Replacements in a minibinder against a bacterial c-type cytochrome

The target was a bacterial c-type cytochrome, or possibly one domain of it. Its binding site consisted almost entirely of loops, where a stretch rich in lysine and arginine lay beside a nonpolar run of isoleucine, valine and proline.

Target sequence: MKIMKSLFATAIALMAFACSPAPTQEGEQGQQATEKMSAEQQVARGQYLVSIAGCNDCHSPKKMGPHGPEPDPDRLLSGHPQNEPLAHVDTSELKSWALFSPGLTAAVGPWGVSYAANLTSDETGIGLWTEAQFFKAIREGKYKGLEGSRPLLPPMPWPNIAQMTDEDLRAVFAYLKSTKPVRNIVPVPVMLAELK

Starting minibinder, 90 residues: GEENGRKKLGKYEYSERRFEEDGKRYLEVEIVAPDGKSLLVVSNEDDDEPEELSIESLKDDPEFRRDMRELDIDDPGKNPKPRRFFRKFR

Here is the predicted structure of the unmutated complex.
């Protein structure tokens, strides 16, 4: 069975363009810039990851904005303010509930009181940390990322954050090291038995 | 000072916290310099008959004294590495 191909000749008068095609560079192999992030790209990636992981929800003090409480731009990621007292907690509620301070920087539950750490580049934050120290804090849930230290306290969701790739975790650390330093020595956690 | 859960130790502030890991008890002492540098010292309490573990019981420990001297170094950017201090108490 022969398949007839119909050829439609359409004569369209087009204006001729005197544009020469750009030279094609077939020999530019091995350009690798797109696979390695620059320092600036690494910081931008880290900022994005910090934003979507919700680090500012707990690690940034709040101020009232036009749409309700929002992270205070002067104190981003600075942790629980060292001079902010914890309101009284009725410990009878802790059998069934965990509580947050209004700024979300303090949490109270069966573990007692935990305070969000200072993540800024200040010396009271992570400014003196090595990358290996940051990796240990997140991957192993160790306080200050130090060998032999205590576990991080709830509600810090380090097991979820620990799932980041090495590249993404480095980007987060690079961003944190680039932050505005905010001096803040976060209060000591309180054991449940010490609450009254 | 006491308002942030820390006690005075000369120009430094410190806190003590006990925790358990793998069925063993530990005393953590965190010392904070005025510039925000810190030293974390962890001592294992889970031995036979423990002494009272506190900053007072650690002040005569040779490794603790060395770590305190390192915290007081003239290099303001240096942070001493924390140590696990393991003592058997009888």
């Amino acid at each position: 069975m022969k398949i007839m191909k119909s050829l439609f000749a359409t004569a369209i008068a087009l204006m001729a363009f005197a544009c020469s095609p750009a030279p094609t560079q077939e020999g530019e192999q091995g350009q690798q810039a797109t696979e390695k992030m620059s320092a600036e790209q690494q910081v931008a990636r880290g900022q994005y990851l910090v934003s979507i992981a919700g680090c500012n929800d707990c690690h940034s003090p709040k101020k009232m904005g036009p749409h309700g409480p929002e992270p205070d731009p002067d104190r981003l990621l600075s942790g629980h303010p060292q001079n902010e007292p914890l309101a009284h907690v009725d410990t009878s509620e802790l059998k069934s509930w965990a509580l947050f301070s209004p700024g979300l920087t303090a949490a109270v539950g069966p573990w007692g009181v935990s305070y969000a750490a200072n993540l800024t580049s200040d010396e009271t934050g992570i400014g003196l940390w090595t990358e290996a120290q940051f990796f240990k804090a997140i991957r192993e849930g160790k306080y200050k990322g130090l060998e032999g230290s205590r576990p991080l306290l709830p509600p810090m969701p380090w097991p979820n954050i620990a799932q980041m790739t090495d590249e993404d975790l480095r980007a987060v650390f690079a961003y944190l090291k680039s932050t505005k330093p905010v001096r803040n020595i976060v209060p000591v956690p309180v054991m449940l038995a010490e609450l009254k | 000072g006491e308002e942030n859960g820390r006690k005075k130790l000369g120009k430094y502030e410190y806190s003590e916290r006990r925790f358990e890991e793998d069925g063993k008890r530990y005393l953590e002492v965190e010392i904070v310099a005025p510039d925000g540098k810190s030293l974390l010292v962890v001592s294992n309490e889970d031995d036979d008959e423990p002494e009272e573990l506190s900053i007072e019981s650690l002040k005569d420990d040779p490794e603790f004294r060395r770590d305190m001297r390192e915290l007081d170094i003239d290099d303001p950017g240096k942070n001493p590495k924390p140590r696990r201090f393991f003592r058997k108490f009888r």

All structures were computed, and the effect of each replacement was inferred from the predicted interface rather than measured.

In the starting model, binder loop residues Asn4 and Arg6 formed hydrogen bonds to the target backbone at Val188 and Val186. From the binder's strands, Glu21, Glu28 and Glu30 made salt bridges with target Lys142, Arg150 and Lys144, respectively. Binder Phe19 rested against target Arg150 and Pro151, and binder Leu40 against target Tyr143 and Leu146. Each mutant was made from the running best, initially this design.

1. Binder glutamate 28 to glycine was predicted to worsen binding greatly. On strand 3, Glu28 had lain against target Arg150 and paired with its charge, whereas the mutant could not be placed reliably on the target. Glycine removed the side chain and may also have loosened the strand. The replacement was dropped.

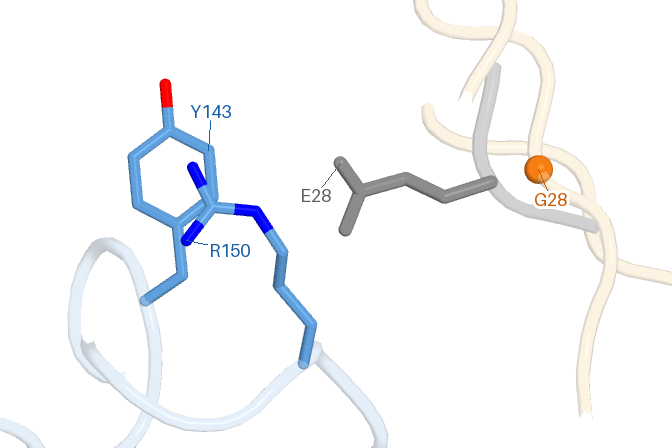
Glutamate 28 to glycine, overlaid on the earlier pose, with the old side chain in gray, the new residue in orange, and target Tyr143 and Arg150 in blue. Throughout, dashed lines are the polar contacts of just the one model drawn; the text goes by what most predictions agree on, which may be fewer bonds.

2. Asparagine 79 to glutamate likely made a poorer binder than the running best. This binder loop residue had only grazed target Leu128, yet the mutant's position on the target became uncertain. So slight a contact did not explain the loss, and Asn79 stayed.

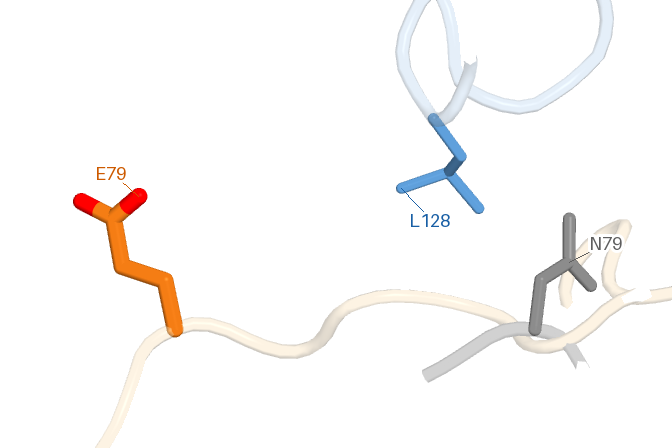
Asparagine 79 to glutamate near target Leu128, overlaid on the earlier pose.

3. The leucine 53 to isoleucine form was predicted to perform better than the running best. Leu53, in a binder loop, had made no consistent contact, but Ile53 sat against target Gly148. The binder also shifted, bringing its Val32 onto target Ile185 and taking its Pro82 off target Leu146. The gain may have come as much from this reseating as from the branched side chain's own contact. This mutant became the running best.

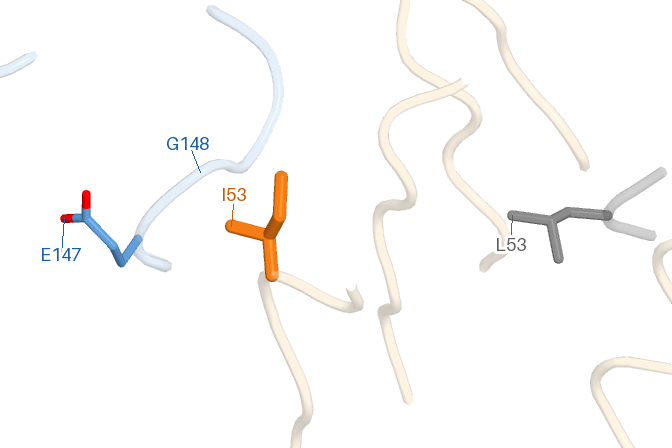
Leucine 53 to isoleucine beside target Glu147 and Gly148, with the old binder overlaid on the new pose.

4. Against the running best, the glutamate 21 to aspartate mutant lost on predicted affinity. Both acids formed a salt bridge from binder strand 2 to target Lys142, so the contacts alone did not account for the difference. Aspartate, shorter by one methylene, perhaps reached the lysine with poorer geometry. Glu21 was retained.

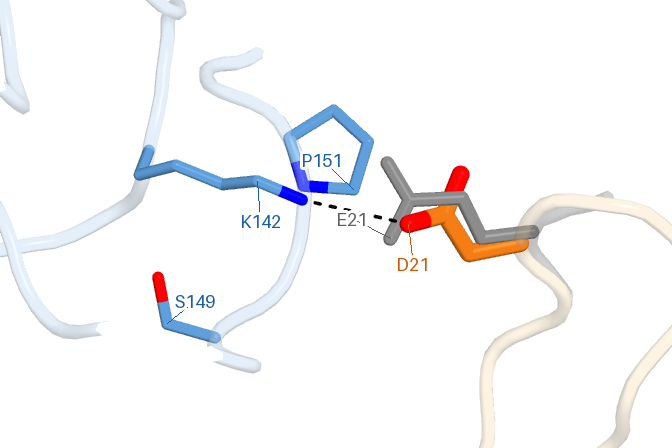
Glutamate 21 to aspartate with target Lys142, Ser149 and Pro151.

5. The combined effect of arginine 6 to histidine, valine 32 to threonine, aspartate 35 to histidine and glycine 36 to aspartate was a large drop in predicted target engagement. Binder Arg6 had engaged target Val186 and Val188, and binder Val32 had covered target Ile185. Binder Asp35 had sat near the like charge of target Glu123, while binder Gly36 skimmed that residue, Thr124 and Arg183. No dependable complex emerged, and the loss could not be assigned to any one replacement. None was kept.

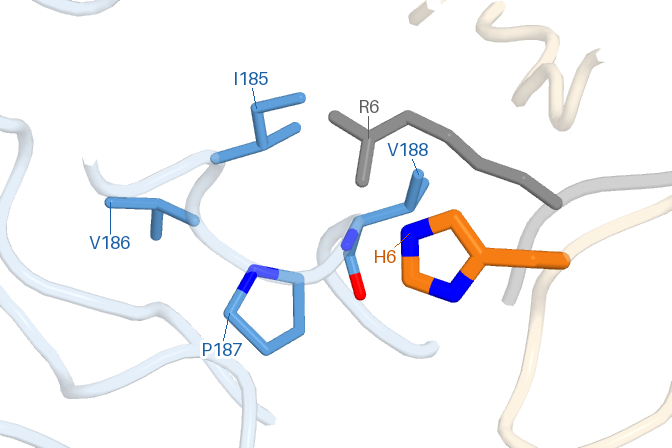
Arginine 6 to histidine beside target Ile185 through Val188, overlaid on the earlier pose.

6. For binder arginine 6 to alanine, the computed verdict was much worse binding. The loop arginine had hydrogen bonded to the backbone of target Val186 and leaned on Val188, and without it the binder found no clear placement. A methyl side chain offers neither that reach nor a hydrogen bond donor, which plausibly explained the loss. Arg6 remained.

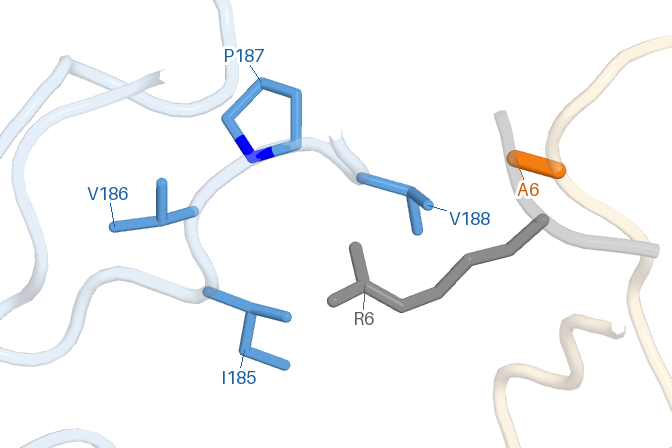
Arginine 6 to alanine, overlaid on the earlier pose, with target Ile185 through Val188.

7. Asparagine 4 to aspartate likely gave a far poorer binder than the running best. Binder Asp4 still lay against target Pro187, but the backbone hydrogen bond to target Val188 disappeared. Because that bond used no side chain atoms, the effect was presumably indirect, through how the loop settled in this particular design. The mutant was set aside.

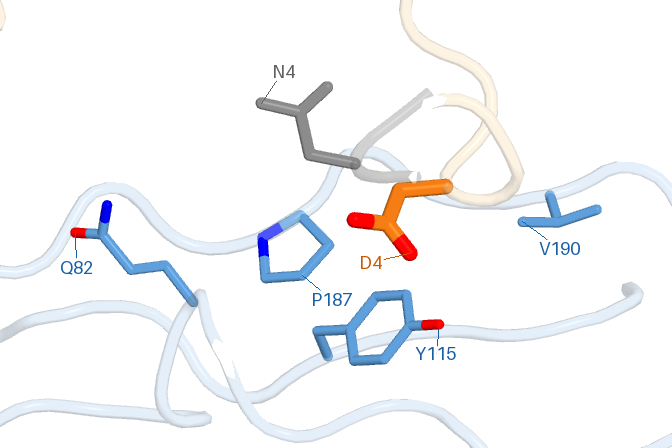
Asparagine 4 to aspartate among target Gln82, Tyr115, Pro187 and Val190.

8. The form carrying asparagine 4 to methionine, glycine 5 to tryptophan, phenylalanine 19 to tryptophan and leucine 40 to valine was predicted to perform far worse than the running best. Binder Asn4 and Gly5 had followed target Pro187 and Val188. Binder Phe19 had met target Ser149 and Arg150, and binder Leu40 had met target Tyr143 and Leu146. The mutant had no trustworthy binding position. Added bulk or lost packing could have been responsible, but the replacements could not be separated, and all were discarded.

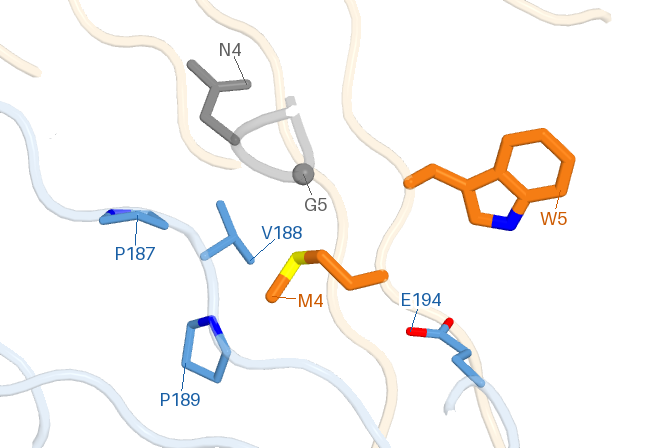
Asparagine 4 to methionine and glycine 5 to tryptophan near target Pro187, Val188 and Pro189, overlaid on the earlier pose.

9. The mutant combining glutamate 21 to aspartate, glutamate 28 to arginine, isoleucine 53 to methionine and glutamate 56 to valine lost heavily on predicted affinity. The binder glutamates had paired with target Lys142, Arg150 and Lys144, respectively, and binder Ile53 had touched target Gly148. The new complex was too uncertain to interpret. Reversing the charge opposite Arg150 was a reasonable suspect, although Asp21 had already been unfavorable alone. The running best stood.

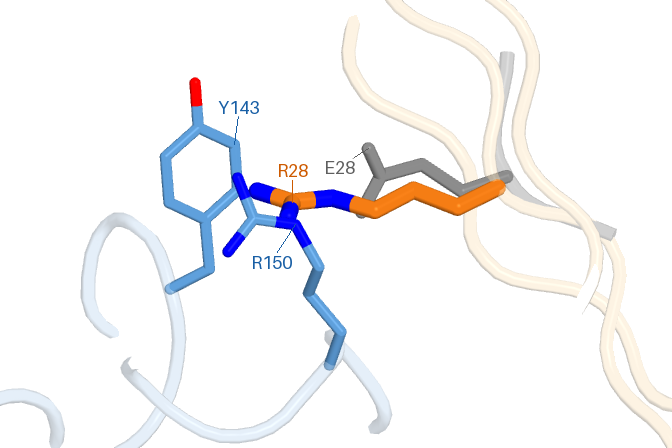
Glutamate 28 to arginine beside target Tyr143 and Arg150, overlaid on the earlier pose.

10. Together, glutamate 13 to aspartate, arginine 17 to tyrosine, leucine 40 to isoleucine and glutamate 45 to aspartate improved predicted target engagement. On binder strand 2, Arg17 had held a positive charge against target Arg150. Tyr17 kept that contact without the repulsion and also reached target Val188, Pro189 and Met191. This looked the likeliest source of the gain, though it was not isolated. Binder Asp13 newly brushed target Ile185, binder Ile40 made lighter contact than leucine had, and binder position 45 stayed off the interface. Elsewhere in the binder, Arg6 gained contact with target Ile185, Glu28 hydrogen bonded to the backbone of target Arg150, Ile53 moved from target Gly148 to Ser149, and Ser38 lost its hydrogen bond to target Lys144. All four replacements were carried forward.

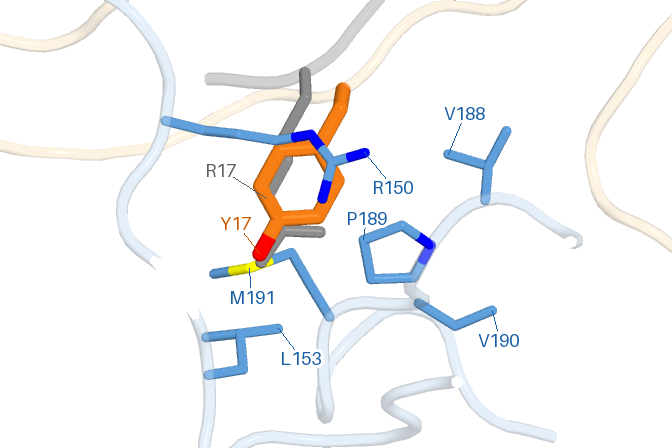
Arginine 17 to tyrosine with target Arg150, Leu153 and Val188 through Met191.

11. Binder isoleucine 40 to arginine sharply worsened modelled binding. On strand 4, Ile40 had lightly touched target Tyr143, Lys144 and Leu146. Arg40 lay against Tyr143 but brought a positive charge close to Lys144. Binder Glu28 also lost its packing and backbone hydrogen bond with target Arg150, and binder Phe19 left target Ser149. Repulsion probably disturbed the fit along this basic loop, and Ile40 was kept.

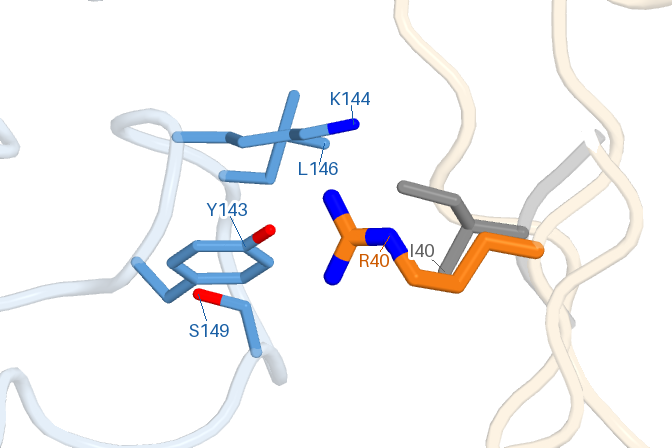
Isoleucine 40 to arginine among target Tyr143, Lys144, Leu146 and Ser149.

12. Valine 32 to isoleucine likely left the binder on par with the running best. Either side chain reached from strand 3 to target Ile185. Binder Ile40 gained contact with target Tyr143, while binder Phe19 lost contact with target Ser149. The extra carbon seemed to be accommodated without net benefit, and Val32 stayed.

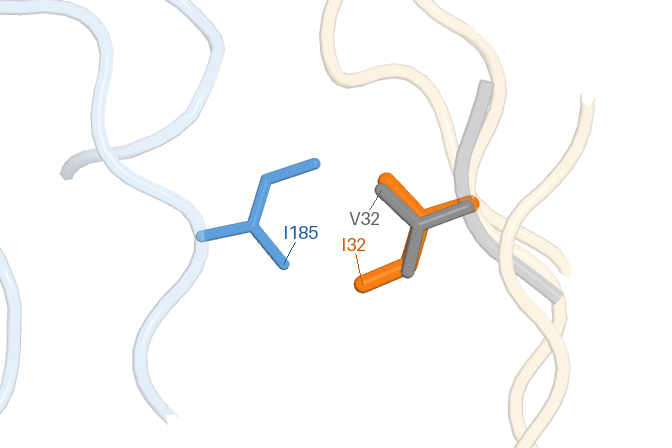
Valine 32 to isoleucine beside target Ile185.

13. The form with tyrosine 17 to arginine, glutamate 28 to isoleucine, serine 54 to isoleucine and isoleucine 55 to alanine was predicted to perform far worse than the running best. Binder Tyr17 and Glu28 had both engaged target Arg150. In the binder loop, Ser54 had grazed target Leu146, and Ile55 had rested on target Trp129, Gln133 and Leu146. No reliable arrangement was found for the mutant. Restoring a positive charge near Arg150 while removing its acidic partner was a plausible but unproven cause. The set was dropped.

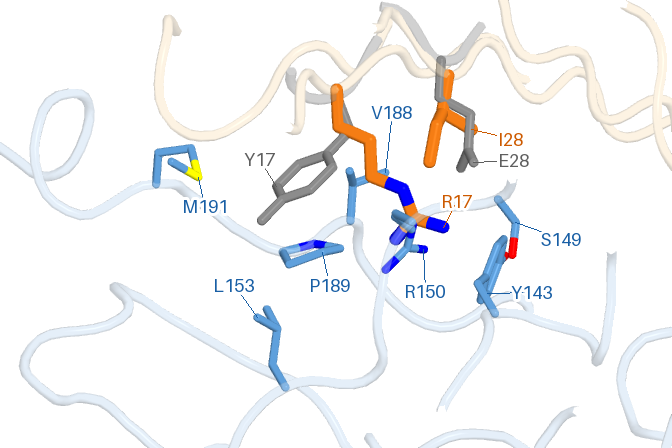
Tyrosine 17 to arginine and glutamate 28 to isoleucine near target Tyr143, Arg150 and Val188, overlaid on the earlier pose.

14. Asparagine 4 to aspartate, made this time in the running best from mutant 10, tied on predicted affinity. Binder Asp4 preserved both the contact with target Pro187 and the backbone hydrogen bond to target Val188. In mutant 7, the same replacement had lost that bond and fared far worse. The contrast suggested that the backbone pairing mattered more than the choice of amide or acid, and that the intervening replacements had steadied it. Asn4 was retained.

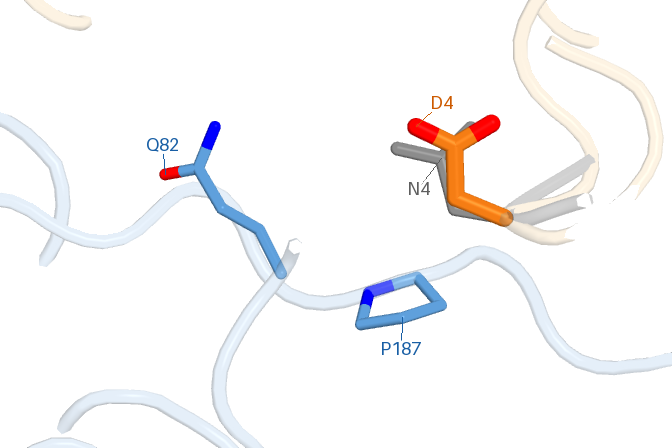
Asparagine 4 to aspartate with target Gln82 and Pro187.

15. The effect of isoleucine 55 to asparagine was improved target engagement in the prediction. Binder Ile55 had lain against target Trp129, Gln133 and Leu146, whereas Asn55 hydrogen bonded to Gln133, on a target helix. Binder Glu28 gained a hydrogen bond to target Ser149, and binder Ser38 recovered its bond to target Lys144, although binder Ile53 lost contact with target Leu146. An amide suits a glutamine partner, and the added polar contacts apparently outweighed the lost packing. This mutant became the running best.

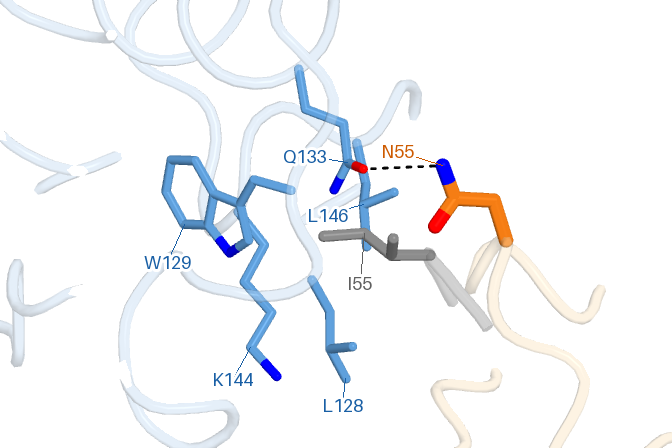
Isoleucine 55 to asparagine among target Leu128, Trp129, Gln133, Lys144 and Leu146.

16. For binder glutamate 28 to isoleucine, the predicted verdict was greatly worsened binding. Glu28 had held target Arg150 through a salt bridge, close packing and a hydrogen bond to its backbone, and had also bonded to target Ser149. The mutant could not be positioned with any certainty. Isoleucine favors strands yet fared badly, as glycine had, which pointed to the missing carboxylate as the shared cause. Glu28 was kept.

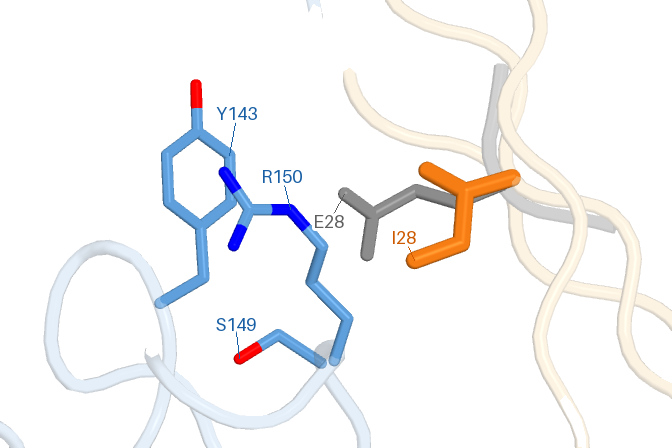
Glutamate 28 to isoleucine beside target Tyr143, Ser149 and Arg150, overlaid on the earlier pose.

The best design overall was mutant 15, which had a confidently modelled interface and was predicted to bind far better than the start. It carried glutamate 13 to aspartate, arginine 17 to tyrosine, leucine 40 to isoleucine, glutamate 45 to aspartate, leucine 53 to isoleucine and isoleucine 55 to asparagine.

Final sequence: GEENGRKKLGKYDYSEYRFEEDGKRYLEVEIVAPDGKSLIVVSNDDDDEPEEISNESLKDDPEFRRDMRELDIDDPGKNPKPRRFFRKFR

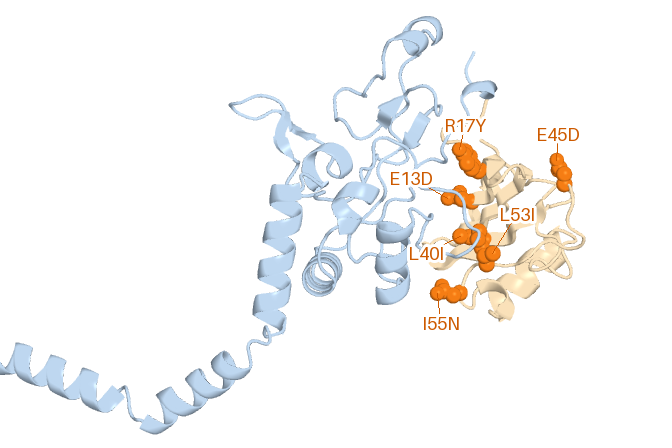
The whole final complex, with the target in pale blue, the binder in pale orange, and side chains that differ from the start as orange spheres.

Opposite the target's basic loop, the predictions favored acidic binder side chains. Glu28 facing target Arg150 was the clearest case, and glutamate was preferred to aspartate at binder position 21, facing target Lys142. Binder Glu30 also paired with target Lys144 but was never varied. Aromatic rings completed this face, with binder Phe19 over target Ser149 to Pro151 and binder Tyr17 spanning target Arg150 and the nonpolar run, though neither was changed alone.

Along that nonpolar run, the predictions favored a binder with arginine at position 6, a backbone hydrogen bond from position 4 to target Val188, and valine or isoleucine at position 32 against target Ile185. Elsewhere they favored isoleucine over leucine at binder position 53, and asparagine at position 55 to pair with target Gln133. They disfavored removing the binder's carboxylate at 28, trimming Arg6, introducing glutamate at 79, and placing positive charge near target Lys144 or, less certainly, target Arg150.